# Fitting a minibinder to a DUF7673 domain-containing protein

The surface covered by our binder ran along a helix, where exposed hydrophobic side chains lay among charged ones, and continued across neighboring loops. It belonged to a DUF7673 domain-containing protein from Pseudomonadaceae.

Target sequence: MQANKCITDELNRLAVEEAERPYIRAAGVEALRRLVPVAQRDSGQSGVIARFLLSLYNGRAYPFSLTDLRGIDSALWDDCLAVLRLDRRPEQEVHQYIENGDVIWEGFKTVWRAWHTQYN

We began with a 69-residue minibinder that met this surface with two helices, chiefly the second.

Starting design: SEQEEQNRRDVEEEKRDFEARKRQLEALAEEGTKGVSEEEAKKIRALVQAEIKRPYTDLKLFIKMVWEN

Co-folded model of the target and the binder:
């Protein structure tokens, strides 16, 4: 009985996560589609968003300080959280959800290098 | 180089972790299908196979990330 309950609980947990996956994916992809244009602008928040998105591609090469998200618009912050939720259990690379994502993320690397040079 | 050796160790550790998780999930399916109908057993096996796919994808992306640097 105890072993069967543990097995059943684990299987139920997996089933719930699998059932939630399409909703997490849809919300995360839509959030990503909103963030990318912001990251490509030359505004006060653009650099923070670009570096955030780049770090999801490769956080070892392009580290990101989470405290840099403090003070961005709340809608953008919510979008960052939705992308993190999507990328927690990745089905593909983050940039692969975006048309021309390879080119766009190469642009984020340029933003990162300019930022890194300025502050190091 | 020492960085390349560390990268190989990191990858081997992640592969070992994936194989351990896969074995745990396969054991879960084995135990979870005992005494259930074949219809329910098919659903459980499909669920477990889907769950194995996530850590495998994680492993592939980790390997790519490690060797891109």

Every structure and binding outcome here was computed rather than measured. A script chose the binder mutations, and each candidate was built from and compared with the best so far, the working design.

## 1. p.Leu47Glu + p.Ala50Arg + p.Glu51Trp

Together, p.Leu47Glu + p.Ala50Arg + p.Glu51Trp were expected to reduce affinity sharply. On the binder's second helix, Leu47 had rested against target Leu14, Ala15 and Glu18, Ala50 had grazed target Glu18, and Glu51 had paired with target Arg89. No reliable complex emerged, perhaps because charge entered a hydrophobic patch while a salt bridge disappeared.

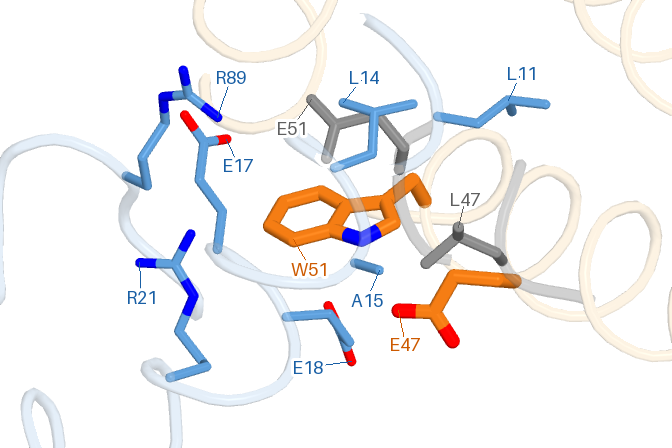
Mutations p.Glu51Trp + p.Leu47Glu overlaid on the earlier pose near target Leu14, Glu18 and Arg89, with old side chains gray, new ones orange and target residues blue. Throughout, dashed lines are the polar contacts of just the one model drawn; the text follows the consensus of the predictions, so the two can differ.

## 2. p.Glu51Ile + p.Asp58Thr + p.Met65Thr

A large predicted loss followed p.Glu51Ile + p.Asp58Thr + p.Met65Thr. Isoleucine could not keep the salt bridge to target Arg89. Farther along the helix, binder Asp58 had touched target Pro90, and binder Met65 had reached target Asn58 and Arg60. The candidate's placement was uncertain, and no single mutation could be blamed.

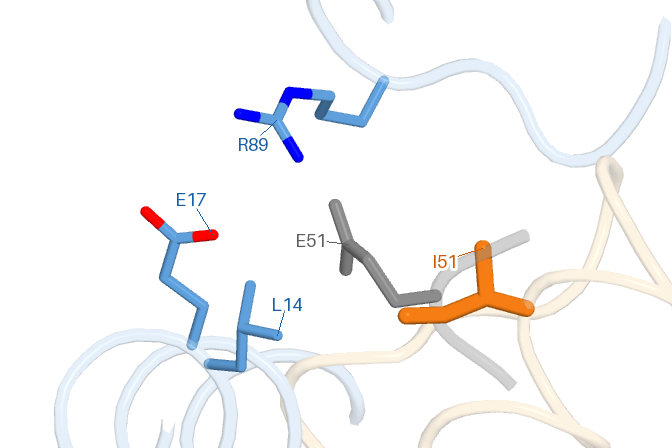
Mutation p.Glu51Ile overlaid on the earlier pose, beside target Leu14, Glu17 and Arg89.

## 3. p.Glu51Arg

On its own, p.Glu51Arg was computed to be strongly unfavorable. Binder Glu51 had sat against target Leu14, near both acidic Glu17 and basic Arg89. Arginine might have suited the acid, but no dependable pose appeared, suggesting that attraction to target Arg89 mattered more in this setting.

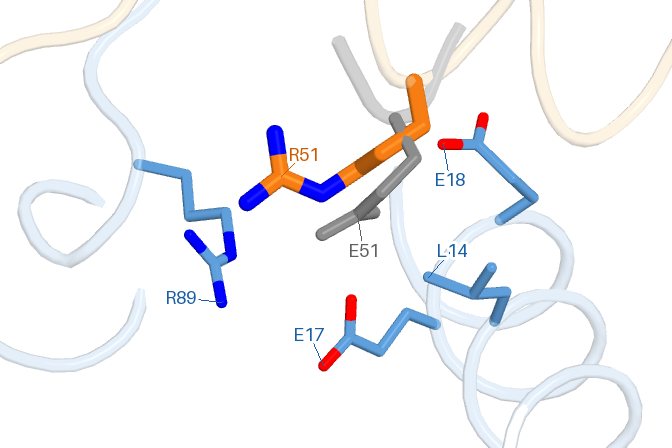
Mutation p.Glu51Arg among target Leu14, Glu17, Glu18 and Arg89.

## 4. p.Val66Met

Near the end of the second helix, p.Val66Met was expected to hurt considerably. Binder Val66 had leaned on target Arg60. A longer, flexible methionine may have fitted less well than compact valine, though without a trustworthy complex that remained a guess.

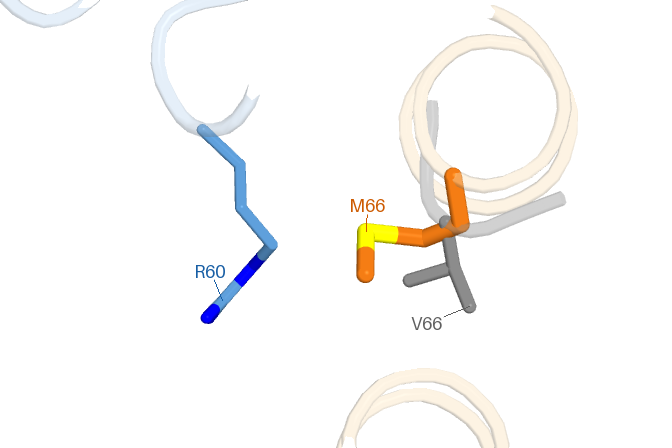
Mutation p.Val66Met beside target Arg60.

## 5. p.Arg21Phe + p.Glu51Lys + p.Glu68Lys

The combination p.Arg21Phe + p.Glu51Lys + p.Glu68Lys brought a steep predicted loss. Binder Arg21, on the first helix, had formed a salt bridge with target Glu10, and Glu68 in the binder's tail had hydrogen-bonded to target Tyr57. Both were replaced while the charge facing target Arg89 was reversed. The candidate could not be placed reliably, and the starting sequence remained the working design.

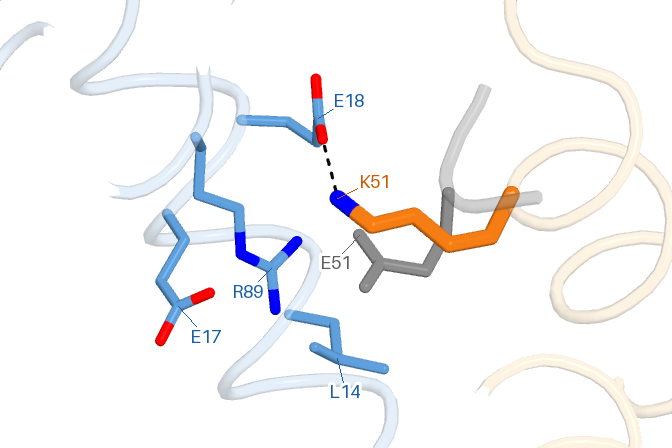
Mutation p.Glu51Lys among target Leu14, Glu17, Glu18 and Arg89.

## 6. p.Asp58Glu

On the second helix, p.Asp58Glu was expected to enhance affinity. Aspartate had simply rested on target Pro90, whereas glutamate kept that contact and added a salt bridge to target Arg89. The extra methylene probably brought the same negative charge within reach. This candidate became the working design.

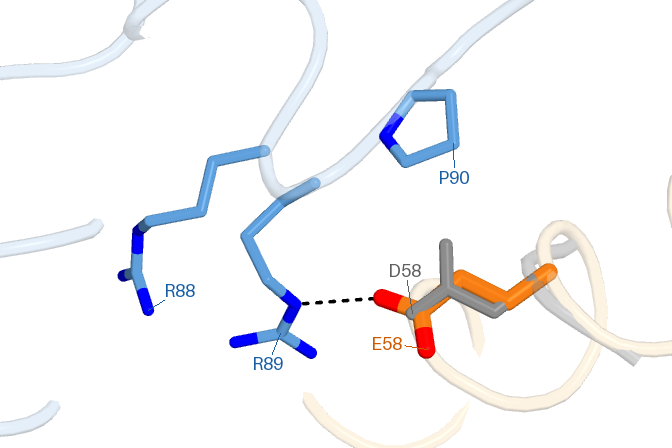
Mutation p.Asp58Glu beside target Arg88, Arg89 and Pro90.

## 7. p.Glu51Arg

In this background, p.Glu51Arg was expected to reduce affinity greatly. The working design's Glu51 had bridged to target Arg21 and Arg89, despite lying near target Glu17 and Glu18. With arginine there, no convincing pose emerged, so binder Glu58 apparently could not offset the charge reversal.

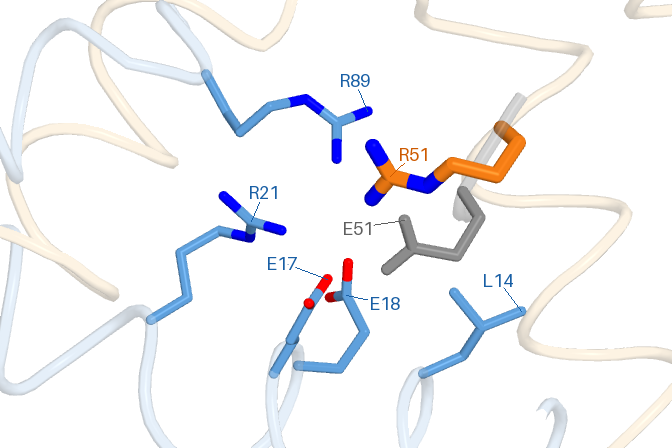
Mutation p.Glu51Arg overlaid on the earlier pose, near target Glu17, Arg21 and Arg89.

## 8. p.Glu51Arg + p.Arg54Ser + p.Phe62Tyr

Taken together, p.Glu51Arg + p.Arg54Ser + p.Phe62Tyr were computed to be highly unfavorable. Binder Arg51 paired with target Glu17 but lay close to target Arg13, Arg88 and Arg89. Serine gave up binder Arg54's salt bridge to target Glu18, while tyrosine, like phenylalanine, only brushed target Arg60.

Elsewhere, binder Glu58 lost its bridge to target Arg89, and binder Met65 its backbone hydrogen bond to target Asn58. Repulsion and lost pairings plausibly both contributed.

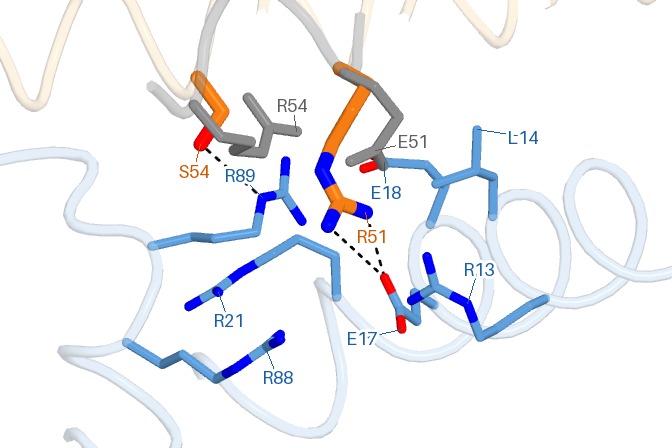
Mutations p.Glu51Arg + p.Arg54Ser among target Arg13, Glu17, Glu18, Arg88 and Arg89.

## 9. p.Arg54Trp

Predicted affinity was essentially unchanged by p.Arg54Trp. Tryptophan preserved arginine's packing against target Arg21 and Arg89, while shedding both the bridge to target Glu18 and the repulsion from target Arg21. Those effects may have cancelled. The working design kept its arginine.

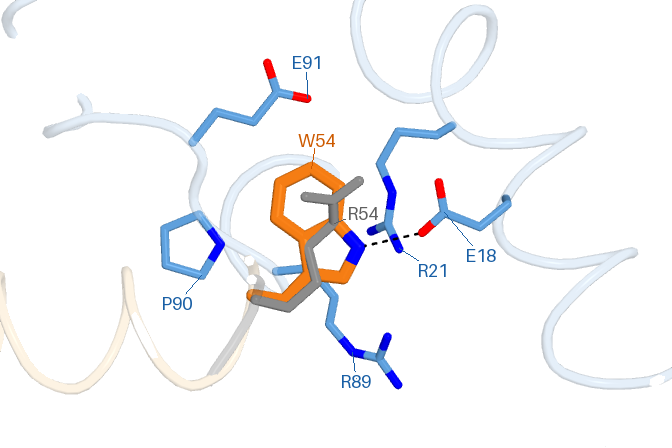
Mutation p.Arg54Trp near target Glu18, Arg21 and Arg89.

## 10. p.Leu47Phe

With p.Leu47Phe came a large predicted loss. Binder Leu47 had nestled against Leu14, Ala15 and Glu18 on the target helix. Phenylalanine was also hydrophobic, yet gave no credible complex, suggesting that this spot selected for shape as well as greasiness.

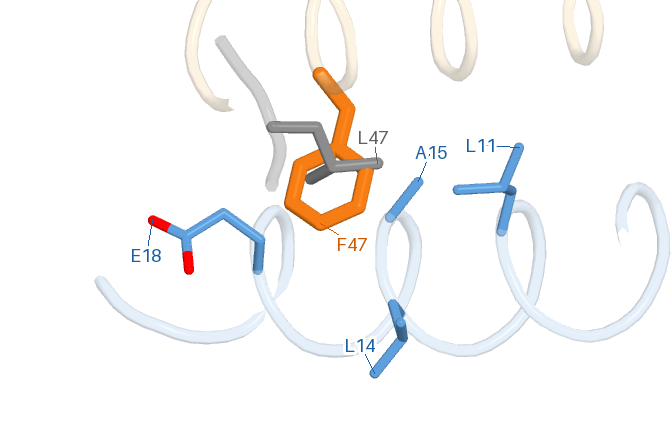
Mutation p.Leu47Phe beside target Leu11, Leu14, Ala15 and Glu18.

## 11. p.Gly32Trp

On the first helix, p.Gly32Trp was expected to hurt badly. Binder Gly32 had made only glancing contact with target Ile7 and Leu11. There may have been no room for an indole ring, although the candidate's position was too uncertain to establish a clash.

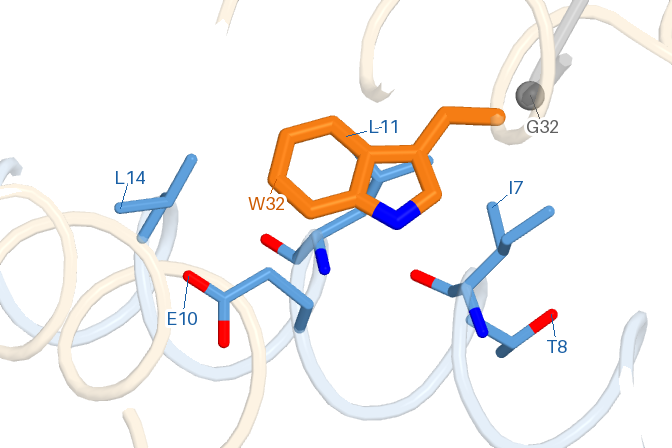
Mutation p.Gly32Trp overlaid on the earlier pose, near target Ile7 and Leu11.

## 12. p.Leu25Met + p.Glu58Val + p.Met65Gln

The set p.Leu25Met + p.Glu58Val + p.Met65Gln was computed to be unfavorable. Binder position 25, on the first helix, stayed at the fringe of the interface. Valine retained contact with target Pro90 but lost the bridge to target Arg89. Glutamine hydrogen-bonded to the backbone of target Tyr57, but gave up packing against target Arg60 and the hydrogen bond to target Asn58.

Binder Glu68 also settled against target Tyr57, while binder Thr57 left target Glu91. The missing salt bridge was a likely contributor, though it was not isolated.

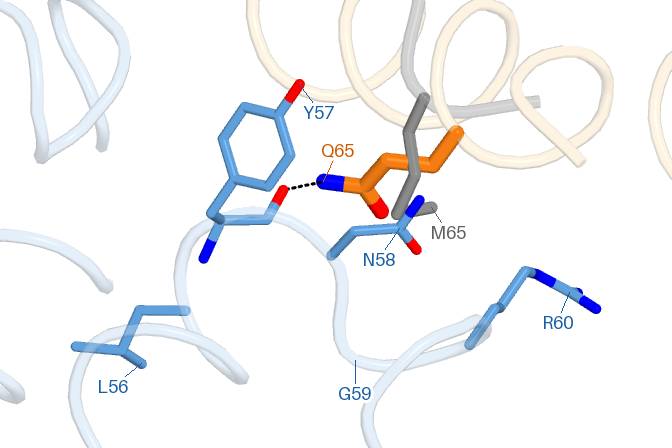
Mutation p.Met65Gln beside target Tyr57, Asn58 and Arg60.

## 13. p.Phe62Asp

Affinity was expected to fall steeply with p.Phe62Asp. Binder Phe62, on the second helix, had scarcely reached target Arg60, and the candidate had no well-defined placement. The interface contacts did not explain this result.

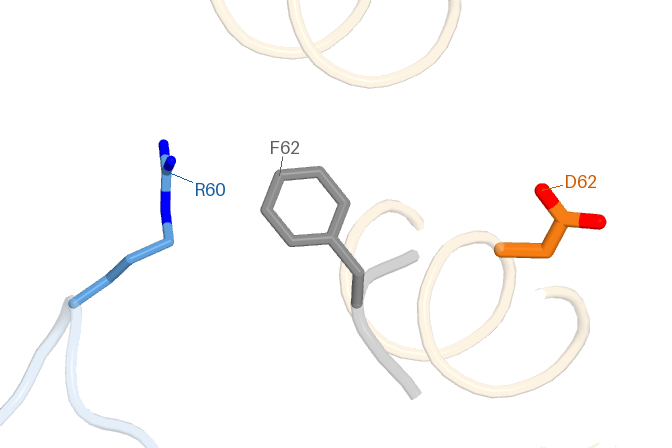
Mutation p.Phe62Asp overlaid on the earlier pose, beside target Arg60.

## 14. p.Leu28Met + p.Glu51Val + p.Arg54Asn

For p.Leu28Met + p.Glu51Val + p.Arg54Asn, the prediction was a major loss. Leu28 on the binder's first helix had fitted against target Ile7, Glu10 and Leu11. The other mutations removed charges that had paired with target Glu18, Arg21 and Arg89. Without a reliable complex, packing and charge effects could not be separated.

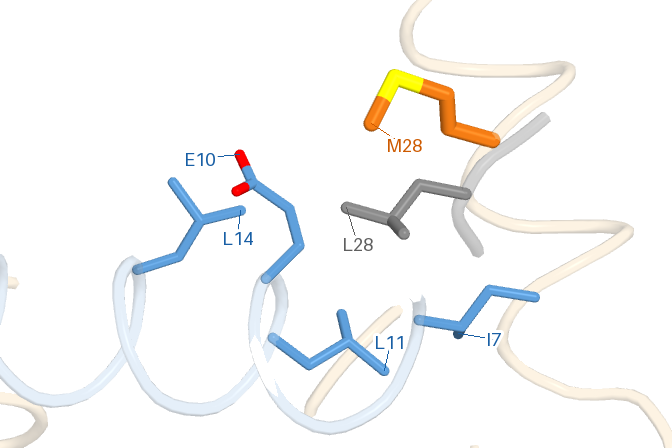
Mutation p.Leu28Met overlaid on the earlier pose, near target Ile7, Glu10 and Leu11.

## 15. p.Arg54His

The mutation p.Arg54His was computed to be roughly neutral. Histidine still lay against target Arg21 and Arg89, and traded arginine's salt bridge for hydrogen bonds to target Glu18 and Arg21. Binder Leu47 also reached target Leu11. The exchange appeared even and was not carried forward.

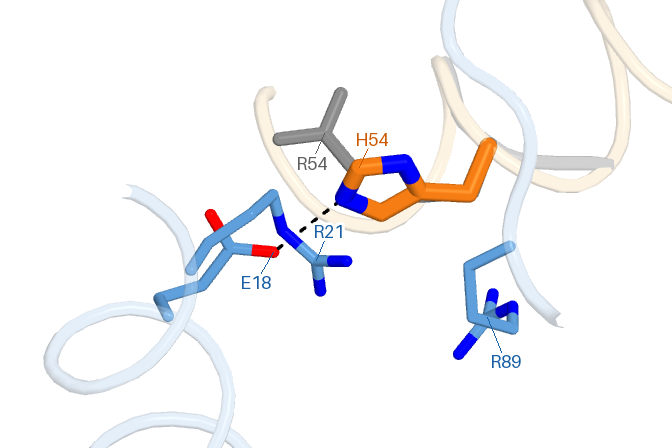
Mutation p.Arg54His among target Glu18, Arg21 and Arg89.

## 16. p.Glu30Ala + p.Glu51Arg + p.Pro55Asp

Jointly, p.Glu30Ala + p.Glu51Arg + p.Pro55Asp were expected to help, and all were kept. Binder position 30, on the first helix, had no lasting target contact before or after. Binder Arg51 stayed against target Leu14 and exchanged glutamate's bridges for one to target Glu17. Where proline had merely skimmed target Arg89, binder Asp55 formed a salt bridge.

Binder Arg54 gained a bridge to target Glu91, binder Glu58 added packing against target Arg89, and binder Leu61 shifted from target Glu93 to Gln92. Arginine at binder position 51 had previously accompanied large predicted losses, so the new aspartate plausibly offset its repulsion from target Arg89. Removing proline may also have steadied the helix, but neither idea was tested alone.

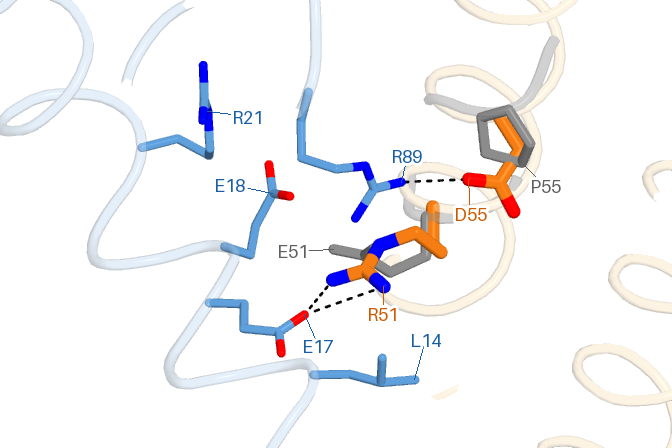
Mutations p.Glu51Arg + p.Pro55Asp near target Leu14, Glu17 and Arg89.

## What this target wants from a binder

Candidate 16 was the best overall, a large predicted gain over the start, and carried p.Glu30Ala + p.Glu51Arg + p.Pro55Asp + p.Asp58Glu.

Final design: SEQEEQNRRDVEEEKRDFEARKRQLEALAAEGTKGVSEEEAKKIRALVQARIKRDYTELKLFIKMVWEN

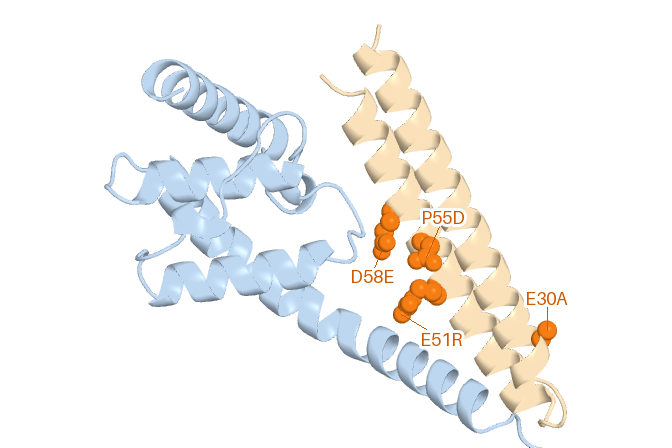
The whole final complex, with the target pale blue, the binder pale orange and side chains differing from the start as orange spheres.

Along the target helix, the predictions favored keeping aliphatic binder residues Leu28, Ile44 and Leu47 over target Ile7, Leu11, Leu14 and Ala15. At the loops, binder Leu61, Met65 and Val66 supplied packing, while binder Asp10 and Lys64, never varied, paired with target Arg60 and Glu93, respectively.

The clearest preference was for acidic partners around target Arg89: glutamate at binder position 58, with another acid at 51 or 55. Arginine at binder position 51 was favored only alongside Asp55 and Ala30. Binder position 54 was more permissive, accepting arginine, tryptophan or histidine, all able to lie against target Arg21 and Arg89.

The predictions argued against the bulkier replacements tried at binder positions 32, 47 and 66, against aspartate at 62, and against bringing positive charge toward target Arg89 without adding an acid nearby.